# A nanobody against a Rhizobium starvation-inducible DNA-binding protein

The binder covered a mostly helical surface and an adjoining loop on the starvation-inducible DNA-binding protein of an unclassified Rhizobium. The patch mixed small and aliphatic side chains with charged ones.

Target sequence, possibly one domain of the protein: MEEVWPEPKRITSGKKSTRLKVVETRNVAAALTGLIADFFALYLKTKNFRWHVSGSHFREYHLLLDEQSAQILAAVEPMAARVRKLGATTLRSVGHVARLQRLLDNDQHYLEPRQMIAELLDDNRQIVDLLREAYELCNDNGDFVSLNLISDFTDDAEGRAWVLLSITQDENDE

Starting nanobody (VHH), 114 residues: QVQLQESGGGLVQAGGSLRLSCAASGSLDEDYRMGWYRQAPGKQREFVAISVGGYISIAGSVKGRFTISRDNAKNTVYLQMNSLEPEDTAVYYCNVRLFLEKYWGQGTQVTVSA

This is the structural model for those sequences.
Amino acid sequence: MEEVWPEPKRITSGKKSTRLKVVETRNVAAALTGLIADFFALYLKTKNFRWHVSGSHFREYHLLLDEQSAQILAAVEPMAARVRKLGATTLRSVGHVARLQRLLDNDQHYLEPRQMIAELLDDNRQIVDLLREAYELCNDNGDFVSLNLISDFTDDAEGRAWVLLSITQDENDE
Amino acid sequence: QVQLQESGGGLVQAGGSLRLSCAASGSLDEDYRMGWYRQAPGKQREFVAISVGGYISIAGSVKGRFTISRDNAKNTVYLQMNSLEPEDTAVYYCNVRLFLEKYWGQGTQVTVSA
């Protein structure tokens, strides 16, 4: 994350010891912005796989990926609004997403459905790791509201990974 | 075009340390980011660490053991890997991202023996 945000002028009039410091607010806002970029990237990849899945499990995977992509997209607005409430700006463009995302795109011409499921499983596990990193930052900075959001999204991502893992185990169960 | 030169990999015993480096040259813009990914045998490539300006993110699996740093004057990123375990064995790839382009290094093998 680039440090492009100016430090806001802090007006302190006694008895405001519970407010976040300027530096701590900017760190949390930067972490949330990075997560928004990753969520956009995962949303698009999940849609890409939904549009291109085929084969004997078509309807099951088509519905699942629709549901998971919707859940992923739904997290973006709360995080973006939180960044604004912290006094910071956030993502402005597709190019900004591309620069900030940590998850990898997959532009391959063809993937087998099981490869799609396996990649999304790994991506959701990486999202859990990134959410946990942000959780620790929010906790260290006393930002309980951001922490609550991140907790909910972590549970969602673990749920997505659990479903995807269950599918892979059914295919390879011996 | 951006060219990446990676170095610093090798064989090390568990508990040991390695420092990877990656120097970028060529047509860089002002907003480029540099980072590290790794790929273990039979696994997908995964995020390890990234540095963008003053922002640093490190994967949870290596937090506390790995440190990323960047020398902007040399367009070089470093990955200090301490307390290495056999599970860290992988090919480590430097990554540079520009506005709409991404570049990968050739990869450097890190092997951690028990």

All structures and binding changes here were computed, and none was confirmed by measurement. Numbering runs sequentially along each chain and follows no antibody scheme. Each mutant was made from, and compared with, the best design up to that point, called the parent.

## CDR2 and the surface around target R102

Y55→F was predicted to be neutral for binding. The binder's tyrosine had only grazed target A30, A31 and R102, while phenylalanine rested against the two alanines. The hydroxyl seemed dispensable here, but removing it brought no clear benefit, and the starting design remained the parent.

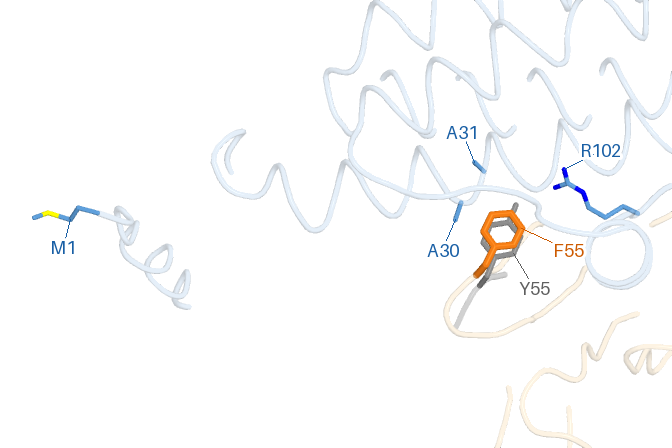
Y55→F near target A30, A31 and R102, with the old side chain gray, the new one orange and target residues blue. Only one of the repeated predictions is pictured each time, with dashes for its possible hydrogen bonds; the text follows the consensus of the predictions, so the two can differ.

I50→P/L98→Y was predicted to destabilize the complex. Binder I50 had brushed target R102, and binder L98 had no lasting contact. The mutant could not be placed reliably on the target. Proline removes a backbone NH and may have disturbed the strand leading into CDR2, but the two substitutions were not tested separately.

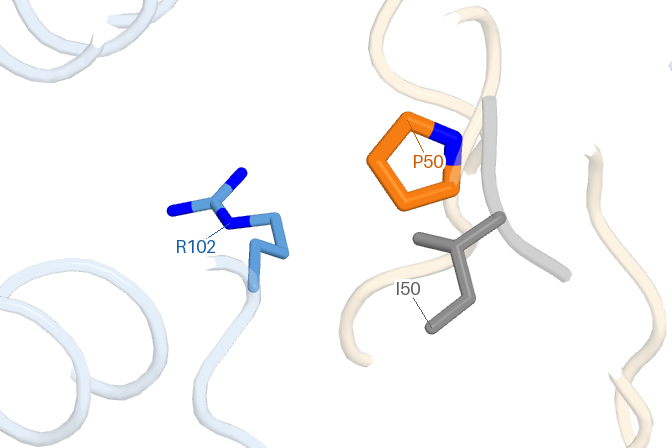
I50→P beside target R102.

Under V52→A/I58→N, predicted affinity went down. Binder V52 had made no consistent contact, and I58 had only skimmed target E133. Both substitutions removed hydrophobic bulk that may have supported CDR2. With the mutant's placement uncertain, the contacts did not explain the loss.

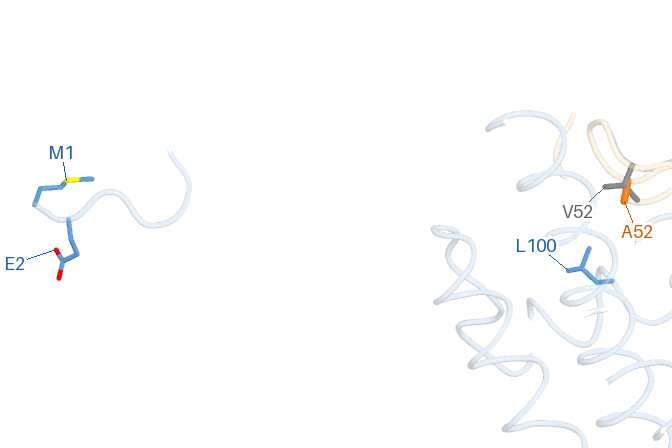
V52→A with target M1, E2 and L100.

E30→S/S57→N weakened predicted binding. Binder E30 had no stable contact, whereas S57 had hydrogen-bonded to target R102. Asparagine can also accept a hydrogen bond, but its longer reach may have suited that spot poorly. The mutant gave no dependable pose, and either substitution could have been responsible.

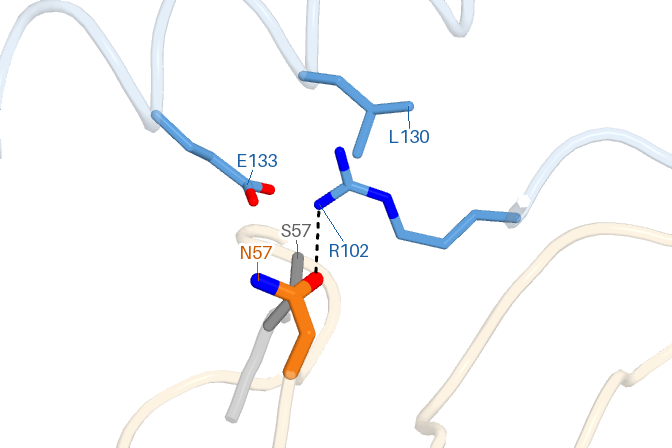
S57→N near target R102, L130 and E133.

## The CDRs along the target's helix and loop

In the modelled complex, R33→E bound less favorably than the parent. The binder's arginine had lain against target R99 and hydrogen-bonded to the backbone of R99 and Q101. Glutamate is shorter and cannot donate hydrogen bonds to backbone carbonyls, a likely reason for the loss, although its own position was unresolved.

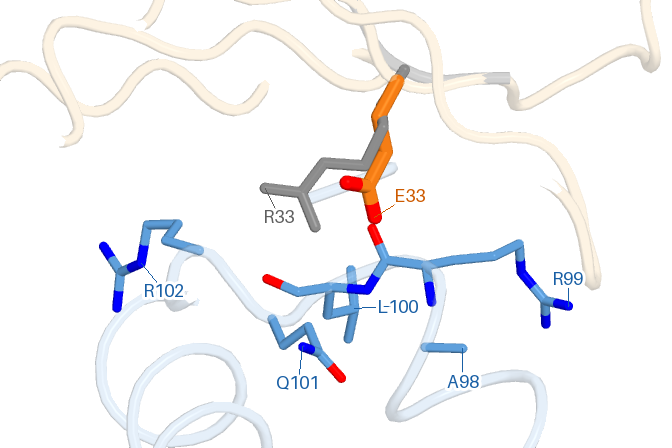
R33→E, laid onto the parent's pose, with target A98 through R102.

For Y55→D/F99→Y, the computed verdict was neutral. In the parent, binder Y55 lightly touched target A30, A31 and R102, and binder F99 leaned on target G95. The mutant's pose was too uncertain to show what replaced these contacts, and the substitutions might have offset each other. Neither was kept.

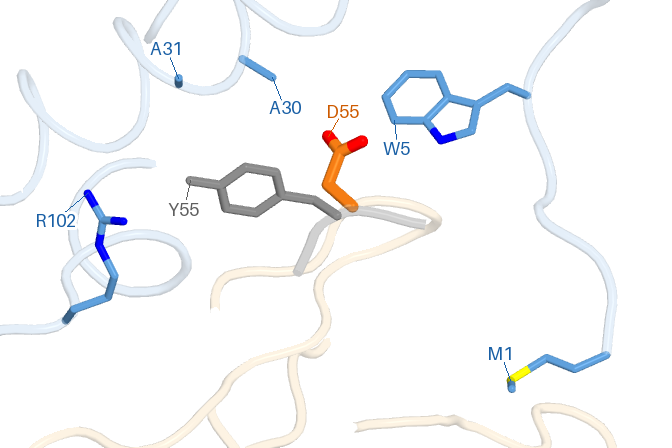
Y55→D near target A30, A31 and R102.

S57→Y was predicted to be destabilizing. It replaced the binder's small hydrogen-bond partner for target R102 with a large ring, and no trustworthy pose emerged. Tyrosine also has a hydroxyl, but holds it much farther from the backbone, so side-chain length probably mattered here.

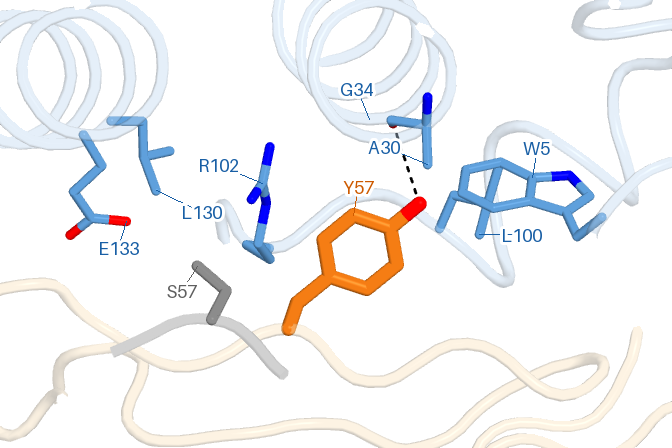
S57→Y with target L100, R102, L130 and E133.

With G54→D, predicted affinity went up, and this mutant became the parent. The binder's glycine had just reached target M1 and E3, while the aspartate made no persistent contact. Direct contacts therefore did not account for the gain. Aspartate may have restricted the shape of CDR2 or complemented the target's nearby arginines from a distance.

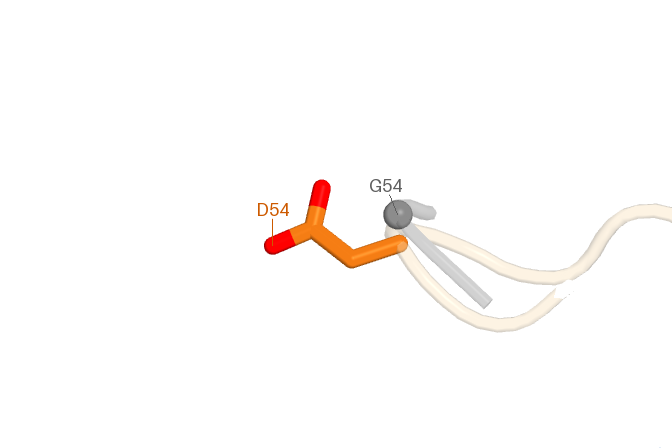
G54→D, with the old binder laid onto the new pose and no target residue close enough to draw.

R97→K left predicted binding about as it was and was not kept. The binder's arginine had hydrogen-bonded to the backbone of target A98, packed against Q101 and formed a salt bridge with D105. Lysine retained only the backbone bond, and binder K102 also lost its bridge to D105. This suggested that the bond to A98 mattered more than the salt bridges.

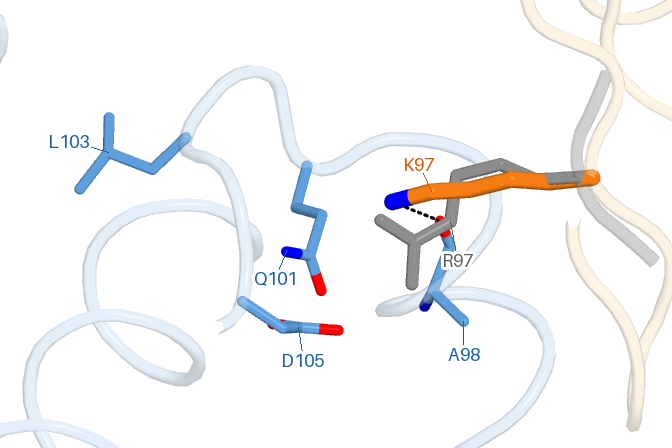
R97→K with target A98, Q101 and D105.

In the modelled complex, S57→A bound less favorably than the parent. The hydrogen bond to target R102 disappeared, and alanine made no regular contact in its place. Since only a hydroxyl had been removed, that bond was the likely difference. Together with the asparagine and tyrosine mutants, this pointed to a need for a short polar side chain at binder position 57.

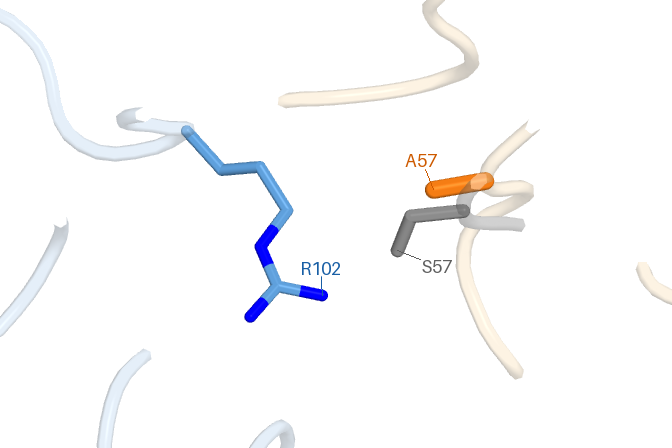
S57→A beside target R102.

The predicted verdict on D31→S/Y55→E was a loss. Serine at binder position 31 still lay against target R99 but lacked the backbone hydrogen bond seen with aspartate. Binder Y55, which in this parent packed against target A30 and L100, gave way to a glutamate that hardly reached A30. Either lost interaction could have contributed. Charge alone was an incomplete explanation, since the earlier mutant carrying D55 had been neutral.

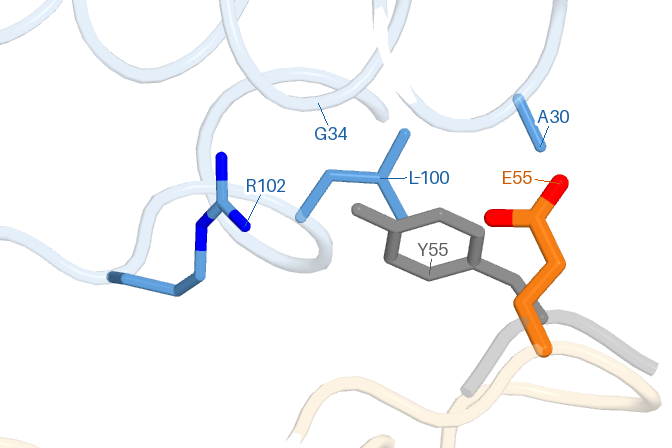
Y55→E with target A30, G34, L100 and R102.

## CDR2 and CDR3 around target V94 to H96

F99→G was predicted to stabilize the complex and was carried forward. The binder's ring had rested on target G95, whereas glycine only brushed target G95, A98 and R99. Binder L100 now packed against target V94 and binder Q44 against target E119, though binder D31 lost its packing on target R99. Removing the ring and freeing the backbone may have let CDR3 settle differently against the helix.

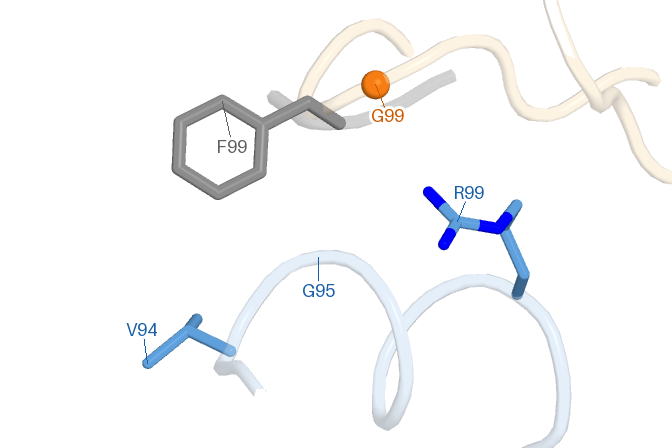
F99→G with target V94, G95 and R99.

Under G53→E/Y55→L, predicted affinity rose sharply, and this mutant became the parent. Binder G53 had made no sustained contact, but glutamate packed against target H96 and hydrogen-bonded to it, a good pairing of a carboxylate with a histidine. Binder L55 kept the packing on target A30 and gave up tyrosine's hydrogen bond to target R102.

Elsewhere, binder S57 gained packing against target R102, while binder Q44 left target E119 and binder K102 lost its salt bridge to target D105. This mutant alone could not divide the credit between its substitutions.

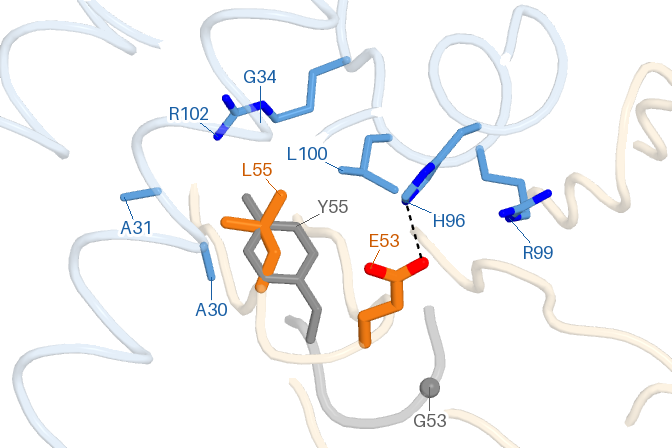
G53→E/Y55→L with target A30, H96, L100 and R102.

## The target's backbone, D105 and A30

R33→Q greatly weakened predicted binding. The binder's glutamine scarcely touched target R99 and made neither of arginine's hydrogen bonds to the backbone of R99 and Q101. The whole binder shifted, and its E53, L55 and R97 lost their packing on target H96, A30 and A98, respectively. As glutamate had also fared worse, arginine's reach and guanidinium group appeared to hold the binder in register.

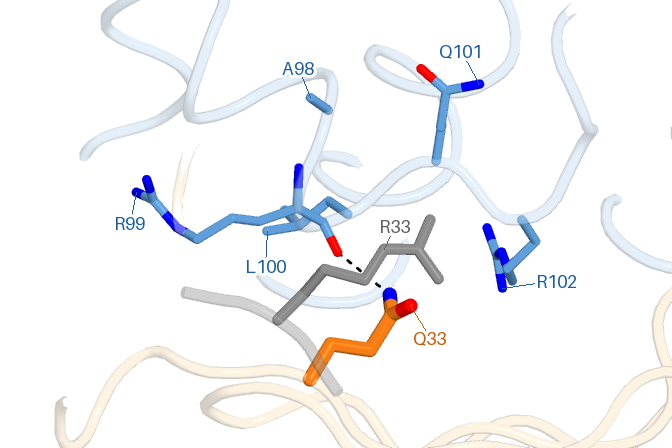
R33→Q with target A98 through R102.

In the modelled complex, R97→L bound far less favorably than the parent. Leucine packed against target A98 and R99 but could form neither the backbone bond to A98 nor the salt bridge to D105. Binder R33 lost its bond to the backbone of target R99, and binder E53 and L55 lost their packing on target H96 and A30.

New contacts from binder Q44 to target D122 and from binder K102 to target D105 did not compensate. Given that lysine had been tolerated, position 97 seemed to need a long, positively charged hydrogen-bond donor.

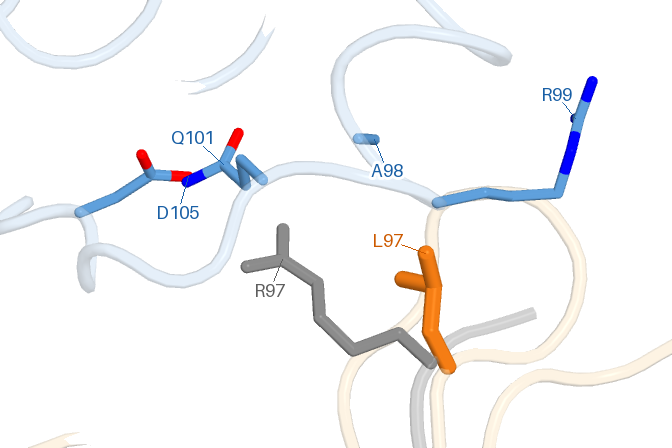
R97→L with target A98, R99, Q101 and D105.

For Y32→F/K102→R, the computed verdict was a loss. Arginine at binder position 102 turned a glancing contact with target D105 into a salt bridge, and binder R97 gained packing on target R99. However, binder F32 lost tyrosine's light contact with target R99, and binder L55 no longer packed against target A30. Neither substitution could be blamed alone, but the added salt bridge was evidently not enough.

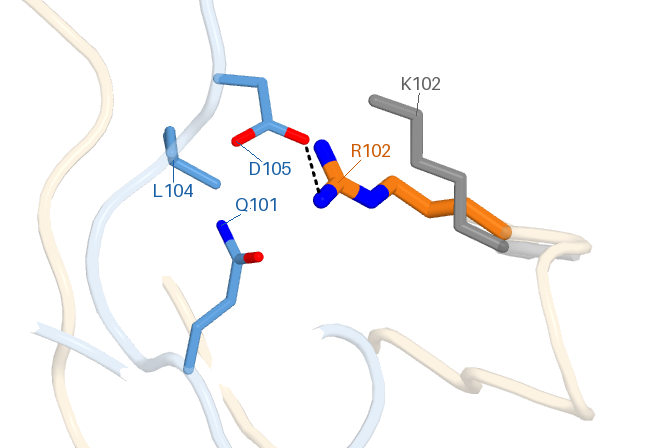
K102→R with target Q101, L104 and D105.

The reversion L55→Y was predicted to be strongly destabilizing. The tyrosine looked better connected than leucine, packing against target A31 as well as A30 and hydrogen-bonding to target R102. Binder Q44 and K102 also gained contacts with target D122 and D105. Yet binder E53 lost both its hydrogen bond and its packing with target H96. This isolated leucine's value in the presence of E53, and suggested that the smaller side chain let CDR2 sit where the glutamate could reach the histidine.

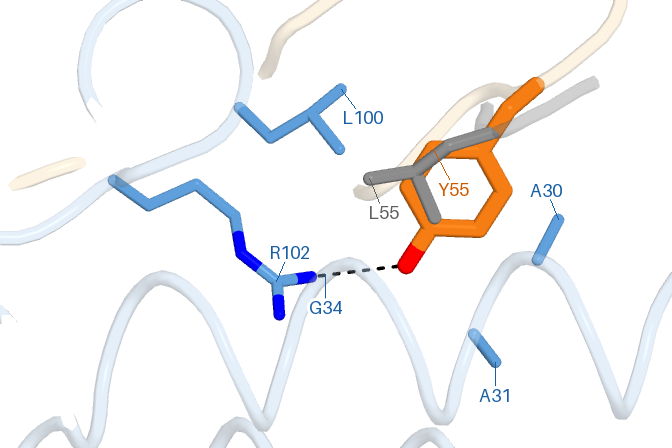
L55→Y with target A30, A31 and R102.

## The interface as a whole

The best design carried G53→E/G54→D/Y55→L/F99→G. It was predicted to bind far more favorably than the starting nanobody, and its interface was modelled with confidence.

Final sequence: QVQLQESGGGLVQAGGSLRLSCAASGSLDEDYRMGWYRQAPGKQREFVAISVEDLISIAGSVKGRFTISRDNAKNTVYLQMNSLEPEDTAVYYCNVRLGLEKYWGQGTQVTVSA

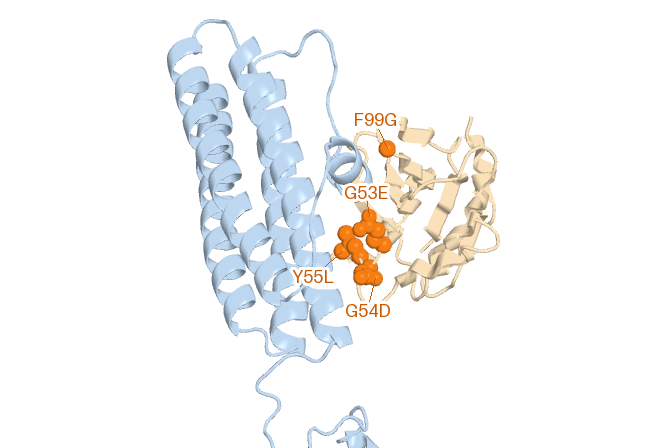
The final complex, with the target pale blue, the binder pale orange and the side chains that differ from the start as orange spheres.

The predictions favored long, basic side chains that hydrogen-bond to the target's backbone: arginine at binder position 33 for target R99 and Q101, and arginine or lysine at 97 for target A98. In CDR2, they favored serine at 57 for target R102, and leucine at 55 on target A30 paired with glutamate at 53 for target H96. Aspartate at binder position 54 and glycine at 99 also helped, probably indirectly, with binder L100 packing against target V94 and G95.

The binder's framework supplied contacts that no mutant tested. Its Y37, R45 and W104 packed against target L104, its Y37 bonded to the backbone of target R102, and its F47 lay against target R102 and L130. In the final model, binder S57 and the I58 backbone also hydrogen-bonded to target E133, and binder K63 formed a salt bridge with target E136.

The predictions argued against replacing the basic side chains at binder positions 33 and 97 with uncharged or acidic ones, enlarging S57 or removing its hydroxyl, and placing tyrosine at 55 alongside E53. Extra contacts with target D105 or D122 did not make up for losing the backbone bonds or the fit against target H96 and A30.